A leucine on a β-strand of the Sporosarcina sporulation protein YqfC marked the middle of this site, where the first and third CDRs of a 122-residue nanobody converged. All structures here were computed, as was every judgment of whether an edit helped, hurt or preserved binding; nothing was measured.

Target: MKKLFALHPSITIDEFNSVRITGNYQLTTLTEQSVSLQTDDYALTIRGEDVTVLELTEQHVYISIIELTEVSIRHKPAEEKLYES

Starting nanobody: QVQLQESGGGLVQPGGSLRLSCAASGFTIGPYLMYWVRQAPGEGREWVSVINASGSVTYYADSVKGRFTIARDNVKNTLYLLMDSLKSDDTAVYYCAAVRRRPDAYMLETHWGQGTQVTVSS

Modelled complex:
């Protein structure tokens, strides 16, 4: 069982050139200039000139960004979280 | 000397199937994240699918989820895209790419293929 080493949920933006997400996530959109993903509670969009996923595991994603232009973090609507208060 | 070469594209009717291959030479794909990326005329690139080095984690764009399957064979040094239930919107040039973080942390290593045309037309 892989869950013995489950990572604590986090979103880290380092020096405007990388983003690391730990915990449960789902990538929803990847383009050359953007990545969008969801965690349990948040929807995220990251935009830049060149956006590349460099590490991808079940509970971790690491994204490199050239010329970051936008980071959007939105709390998910209650409809998407039936039992989240 | 380092090369990714796609094959398996062609003309297919809507609802049909294709299997794309991407063979690597001059390097091994084992340590790389592998991508399928497509570009339709007049549109930006779309990241269709990604598979991590071990093959344990995959990503699919919503536009292809449930219809496309990414797979890798590290022994044959080849990446695959199995495409089912093809639609006209899937018409594009399909590229494979290999990406890894080099040990020195400031360097990315990226290799791109030259592309294979997929045309879905009735």
């Amino acid at each position: 069982m892989k869950k013995l080493f489950a990572l604590h949920p986090s979103i880290t933006i380092d020096e405007f050139n990388s983003v690391r997400i730990t915990g449960n996530y789902q990538l929803t959109t990847l383009t050359e200039q953007s990545v969008s993903l969801q965690t349990d509670d948040y929807a995220l969009t990251i935009r830049g000139e060149d956006v590349t996923v460099l590490e991808l595991t079940e509970q971790h994603v690491y994204i490199s960004i050239i010329e970051l232009t936008e980071v959007s973090i939105r709390h998910k609507p209650a409809e998407e979280k039936l039992y989240e208060s | 000397q380092v090369q990714l070469q796609e094959s398996g594209g062609g003309l297919v009717q809507p609802g049909g199937s294709l299997r794309l291959s991407c063979a690597a030479s001059g390097f091994t794909i084992g340590p790389y994240l592998m991508y399928w990326v497509r570009q339709a005329p007049g549109e930006g690139r779309e990241w269709v699918s990604v598979i991590n080095a071990s093959g344990s984690v995959t990503y699919y764009a919503d536009s292809v989820k449930g219809r496309f399957t990414i797979a890798r064979d590290n022994v044959k040094n080849t990446l695959y895209l199995l495409m089912d239930s093809l639609k006209s919107d899937d018409t594009a040039v399909y590229y494979c790419a290999a990406v890894r973080r080099r040990p020195d942390a400031y360097m990315l290593e990226t290799h791109w293929g030259q592309g294979t045309q997929v045309t879905v037309s009735s």

That leucine was target L54, with numbering sequential along each chain rather than by an antibody scheme. Binder L33 and L108 rested on it, while binder Y35 and N52 hydrogen-bonded to the target backbone on either side, at V53 and L56. Binder W47 and Y59 covered a second stretch, target L27 to E32, and binder R101 paired with target E55. Each variant carried one edit to the template, meaning the best design up to that point.

S56→G, in CDR2, made predicted binding about the same. The serine had only grazed target E58, and glycine made no lasting contact, so there was probably little to lose. Binder L108 picked up target T52, without evident benefit. The starting design remained the template.

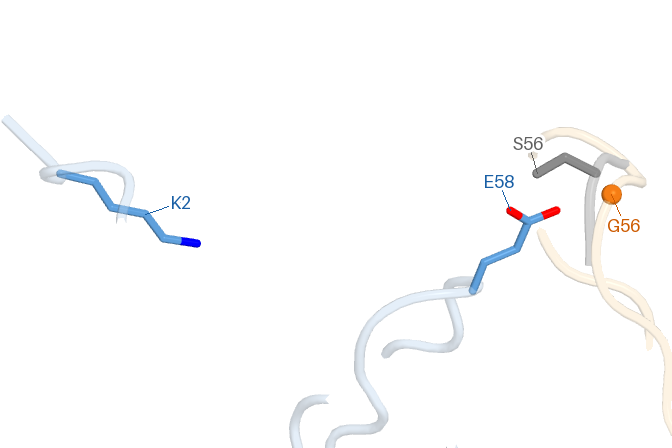
S56→G beside target K2 and E58, with the old side chain gray, the new one orange and target residues blue. Throughout, dashed lines are the polar contacts of just the one model drawn; the text goes by what most predictions agree on, which may be fewer bonds.

The outcome of L108→A, in CDR3, was a large predicted gain in binding. Alanine still lay against target L54, as leucine had, and binder R101 now reached that residue too. The larger side chain may have crowded this spot, keeping the loop from settling around the target leucine. This variant became the template.

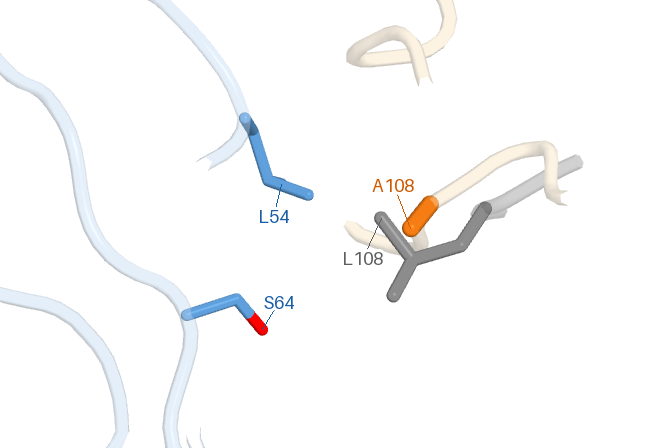
L108→A with target L54 and S64.

With Y35→V, in CDR1, the binder's modelled hold loosened sharply. Tyrosine had hydrogen-bonded to the backbone of target V53, whereas valine, short and without a hydroxyl, found no steady partner. Binder L33 also came away from target L54 and L56, and framework residues R45 and W47 rearranged their contacts. The tyrosine probably helped seat CDR1 on the strand, and it stayed.

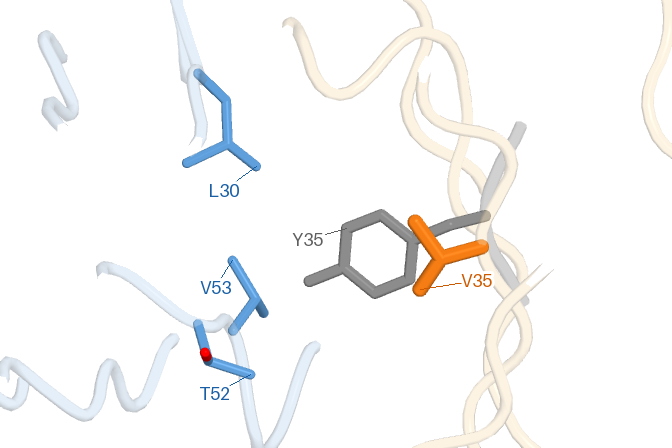
Y35→V with target L30, T52 and V53.

When Y59→V was introduced in CDR2, the computed verdict was severe impairment. The tyrosine had covered target L27, T29 and L30 and hydrogen-bonded to the L30 backbone. Valine met only target L27 and L56, and binder W47 lost target T31 and E32. A small branched side chain apparently could not span this stretch, and the edit was dropped.

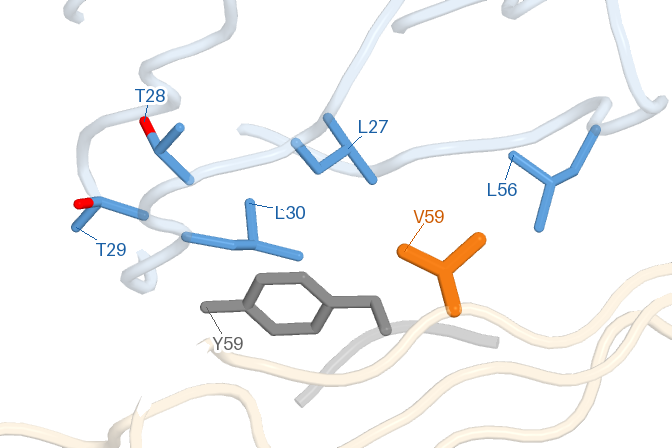
Y59→V with target L27 to L30 and L56.

For the binder carrying V57→R, in CDR2, predicted association was disfavored relative to the template. Valine had sat against target L56, T57 and E58. Arginine kept these, reached target Y25, hydrogen-bonded to the T57 backbone and formed a salt bridge with E58. The richer contacts did not explain the loss, though ordering and desolvating a long charged chain may have been costly. Valine stayed.

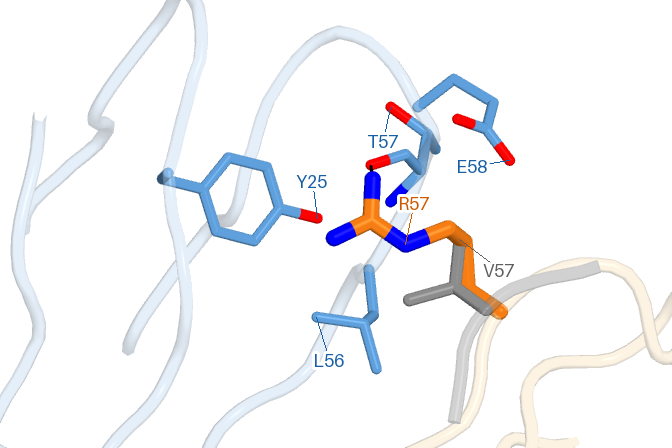
V57→R with target Y25, L56, T57 and E58.

V57→S made predicted binding weaker. Serine still met target L56 and T57 but traded packing against E58 for a hydrogen bond to its backbone, and binder L33 lost target L56. Since both a long and a short polar residue had fallen behind, this surface seemed to prefer the compact, nonpolar valine, which was retained.

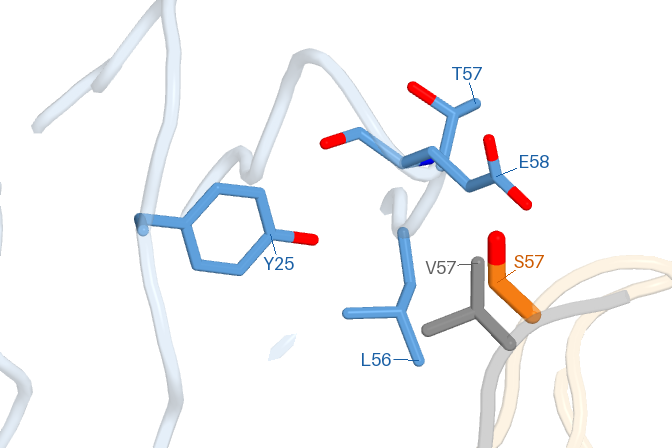
V57→S with target Y25, L56, T57 and E58.

The outcome of Y59→W was a gain in computed binding. Tryptophan preserved the packing against target L27, T29 and L30, while the hydrogen bond moved from the backbone of target L30 to that of T28. An indole, like a phenol, combines a flat face with a hydrogen-bond donor, and its greater breadth probably covered the strand better. W59 was carried forward.

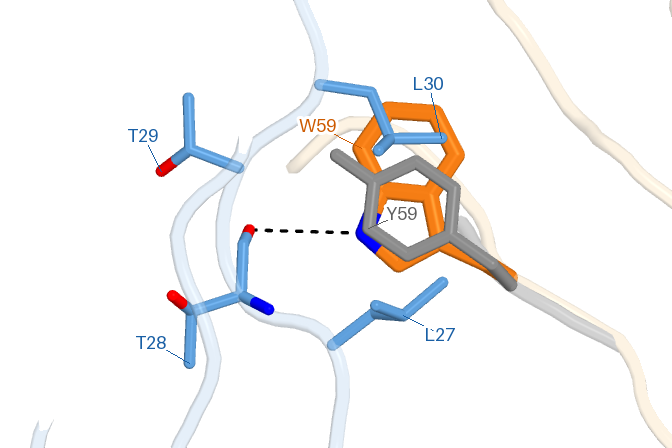
Y59→W with target L27, T28, T29 and L30.

With S56→G, now on the template containing A108 and W59, the predicted hold was essentially unchanged. Serine and glycine each only brushed target E58, suggesting again that this side chain contributed little. The template kept its serine.

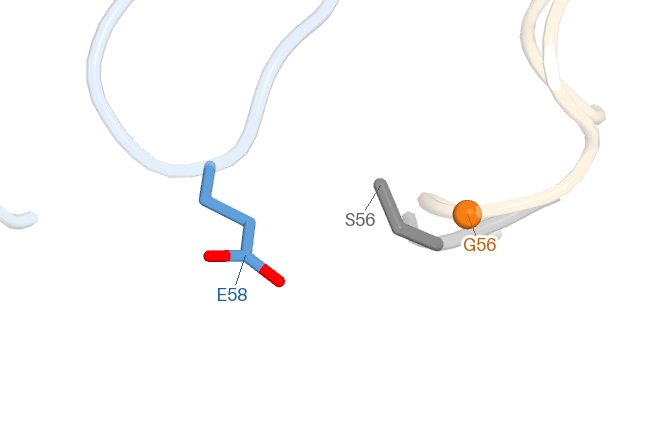
S56→G with target E58.

When R100→V was introduced in CDR3, the verdict was a large predicted impairment. Arginine had merely skimmed target L54, and valine made no stable contact, too small a difference to account for the result. Next door, however, binder R101 lost its salt bridge to target E55, and binder L33 left target L54. R100 may have acted indirectly, by shaping the loop, and it was kept.

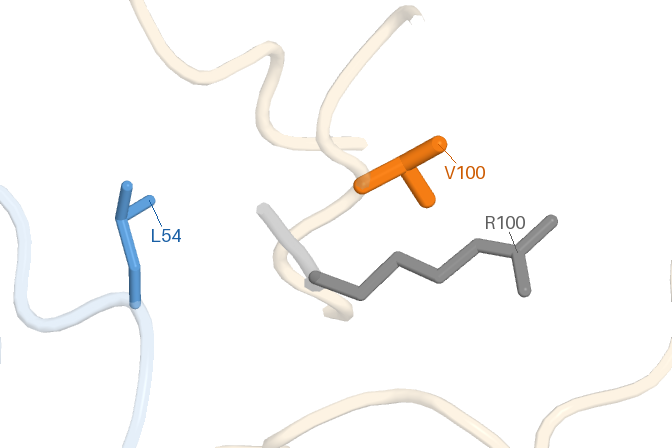
R100→V with target L54.

For the binder carrying R101→Y, also in CDR3, modelled association was less favorable than the template's. Tyrosine preserved the packing against target L54 and Y62 and the hydrogen bond to Y62, and it removed a like-charge approach to target R20. But it could only lean on target E55, where arginine had formed a salt bridge, and binder A108 lost target L54. The ion pair seemed worth more than the nearby repulsion cost, and R101 remained.

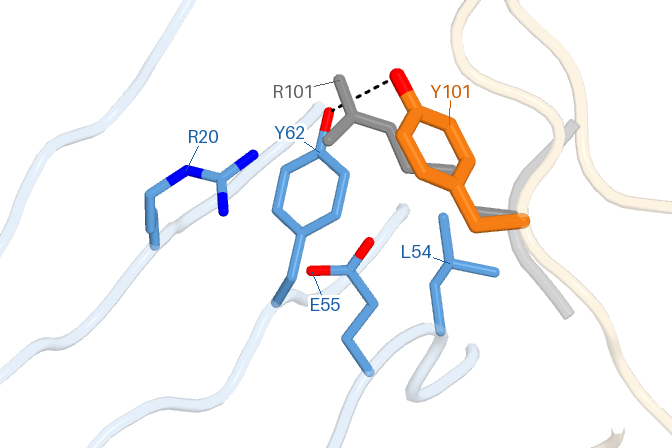
R101→Y with target R20, L54, E55 and Y62.

L33→N, in CDR1, made predicted binding much weaker. Leucine had lain across target V53, L54 and L56. Asparagine exchanged that packing for a hydrogen bond to the L54 backbone, and binder A108 slipped off the same target residue. An amide was probably a poor match for such a hydrophobic patch, even with a partner to bond to. The edit was discarded.

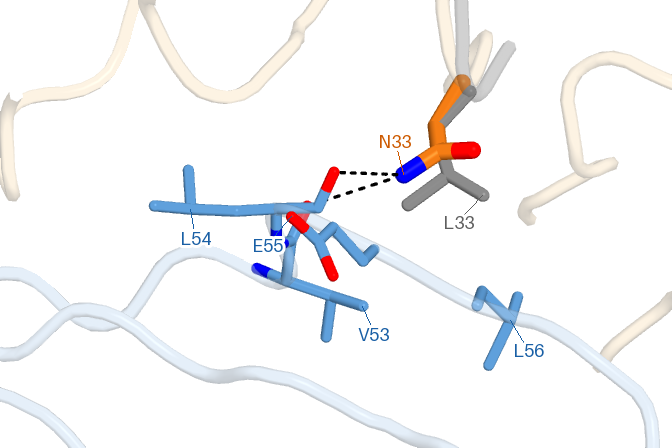
L33→N with target V53, L54, E55 and L56.

The outcome of V57→R, repeated with W59 in place, was a loss of predicted binding. This time arginine hydrogen-bonded to the backbones of target Y25 and E58 and packed against both and L56, but it lacked valine's contact with target T57 and formed no salt bridge. Neither arrangement had matched valine, consistent with a preference for a small nonpolar residue. The template stood.

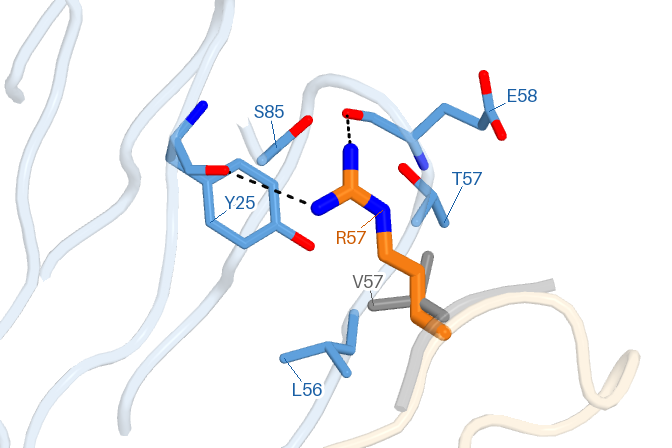
V57→R with target Y25, L56, T57, E58 and S85.

With V50→K, in CDR2, the expected hold loosened drastically. Valine had made only glancing contact with target L30 and L56. The lysine variant could not be placed reliably on the target, so its contacts could not be read. Plausibly, a long charged chain found neither room nor a counter-charge near those leucines. V50 was kept.

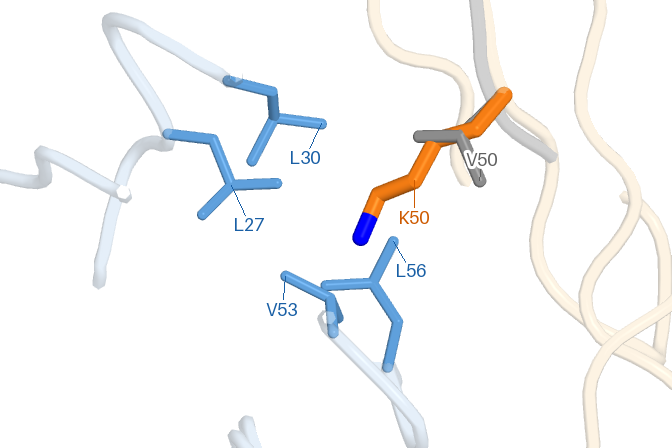
V50→K, with the variant laid onto the template's pose, beside target L27, L30, V53 and L56.

When W59→L was introduced, the computed verdict was heavy impairment. Leucine touched target L27 and L56 but gave up tryptophan's packing against T29 and L30 and its bond to the T28 backbone, while binder W47 lost target E32. This echoed valine at the same position: hydrophobicity alone seemed insufficient without a broad ring bearing a donor. Tryptophan stayed.

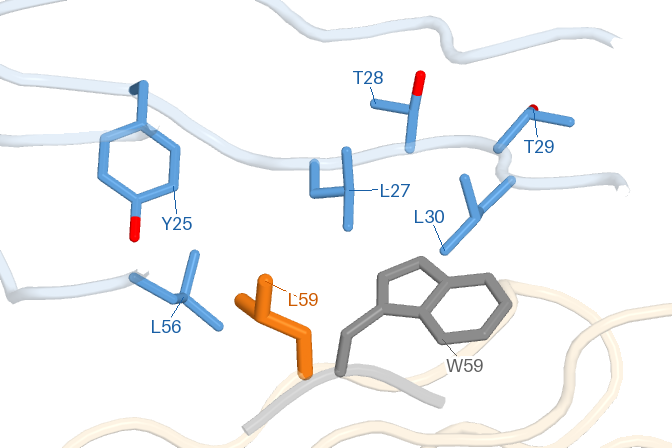
W59→L with target Y25, L27 to L30 and L56.

For the binder carrying Y35→M, predicted association was disfavored relative to the template. Methionine lost the hydrogen bond to the target V53 backbone and made no persistent contact of its own. New contacts elsewhere, including binder L33 with target E55 and binder V99 with target T52, did not compensate. Both replacements thus pointed to the tyrosine's reach and hydroxyl, and Y35 remained.

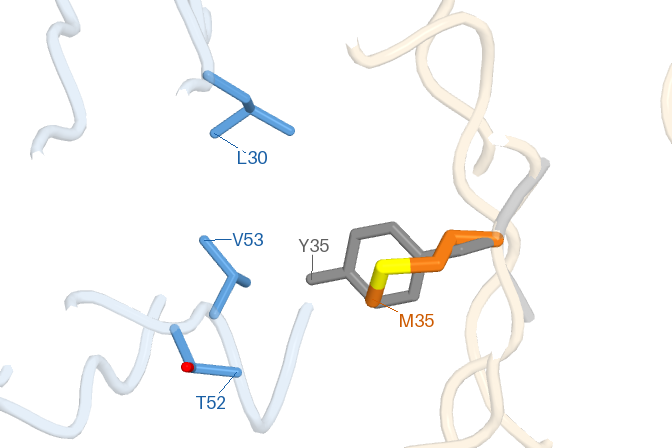
Y35→M with target L30, T52 and V53.

L33→V made no real difference to predicted binding. Where leucine had packed against target V53, L54 and L56, valine only grazed V53, L54 and E55. Set beside the asparagine variant, this suggested that nonpolar character mattered more here than the extent of packing. The template kept leucine.

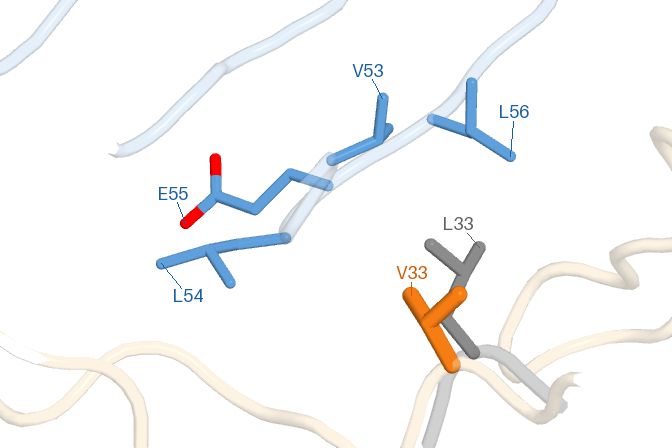
L33→V with target V53, L54, E55 and L56.

The outcome of R100→I was a large loss of modelled binding. Arginine's faint contact with target L54 vanished, and binder L33 shifted from target L54 to E55, as it had with valine at position 100. Here the salt bridge from binder R101 survived, so its loss could not explain both results. Perhaps β-branched hydrophobic residues distorted CDR3, but the contacts left that open. R100 stayed.

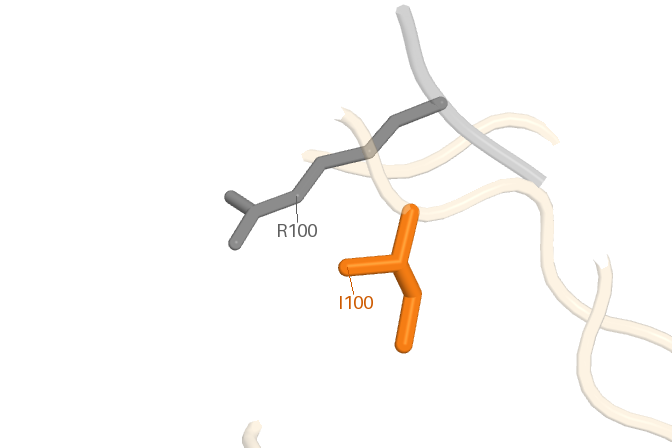
R100→I, with the old binder laid onto the new pose and no target residue near enough to draw.

With A105→S, in CDR3, the predicted hold tightened. Alanine had made no steady contact, while serine lightly touched target Y62, and binder L33 added target E55. These small changes did not fully explain the gain; a hydroxyl may have suited the rim of the interface or steadied the loop. This variant became the template.

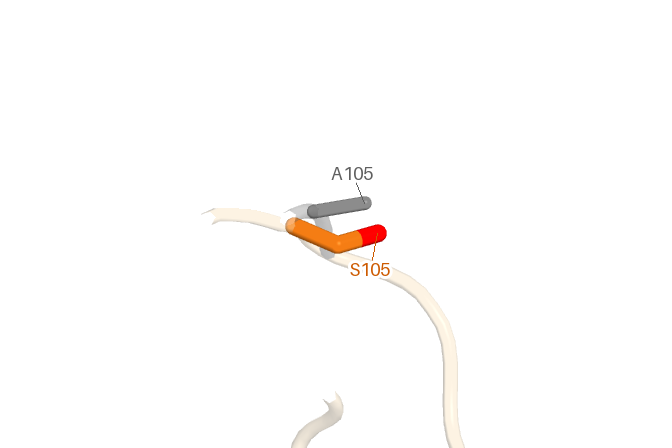
A105→S, with no target residue near enough to draw.

When R101→Y was introduced alongside S105, the predicted verdict was severe impairment. Tyrosine still lay against target L54 and Y62, but both the salt bridge to E55 and the hydrogen bond to Y62 were gone. Binder Y106 lost its packing against target N17 and its backbone hydrogen bond to target S64, and binder A108 left target L54. Arginine appeared to anchor much of CDR3, and the edit was rejected.

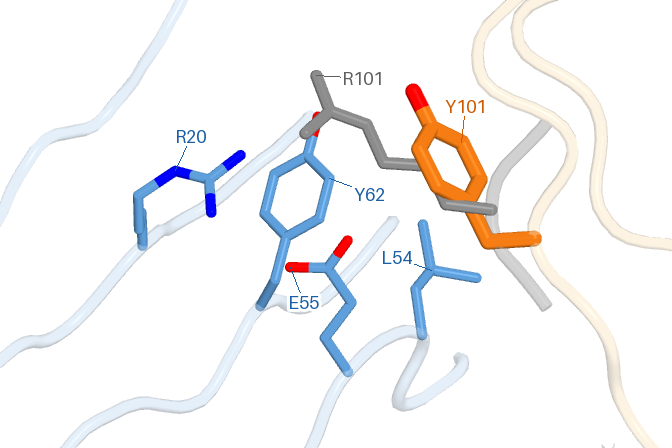
R101→Y with target R20, L54, E55 and Y62.

The best design overall combined L108→A, Y59→W and A105→S. It ranked far above the start in predicted binding, and its interface was modelled with confidence.

Final nanobody: QVQLQESGGGLVQPGGSLRLSCAASGFTIGPYLMYWVRQAPGEGREWVSVINASGSVTWYADSVKGRFTIARDNVKNTLYLLMDSLKSDDTAVYYCAAVRRRPDSYMAETHWGQGTQVTVSS

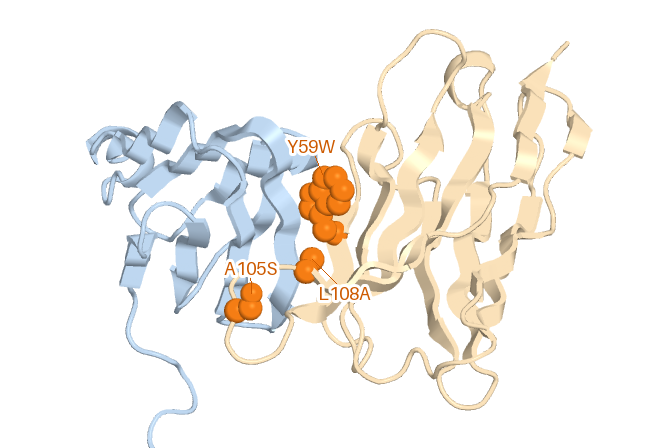
The final complex, with the target pale blue, the binder pale orange and the side chains that differ from the start as orange spheres.

Taken together, the predictions favored a binder that covered the hydrophobic side chains of YqfC's strands while hydrogen-bonding to their backbone. Around target L54, that meant a nonpolar residue at binder position 33, leucine or valine, and a small one at 108. It also meant tyrosine at 35 to reach the backbone of target V53, and arginine at 101 to engage target E55 and Y62. Over target L27 to L30, binder position 59 did best with a large aromatic, tryptophan ahead of tyrosine, while compact valine at 57 suited target L56 to E58. Binder R100 and S105 were favored despite little direct contact, and binder position 56 accepted serine or glycine. Binder W47 and N52 also sat in the interface but were never varied.

The predictions disfavored lysine at binder position 50, the polar replacements tried at 33 and 57, nonaromatic residues at 35 and 59, and the substitutions tried for the arginines at 100 and 101. An added hydrogen bond or salt bridge was no assurance of better predicted binding where it displaced a well-fitted nonpolar side chain.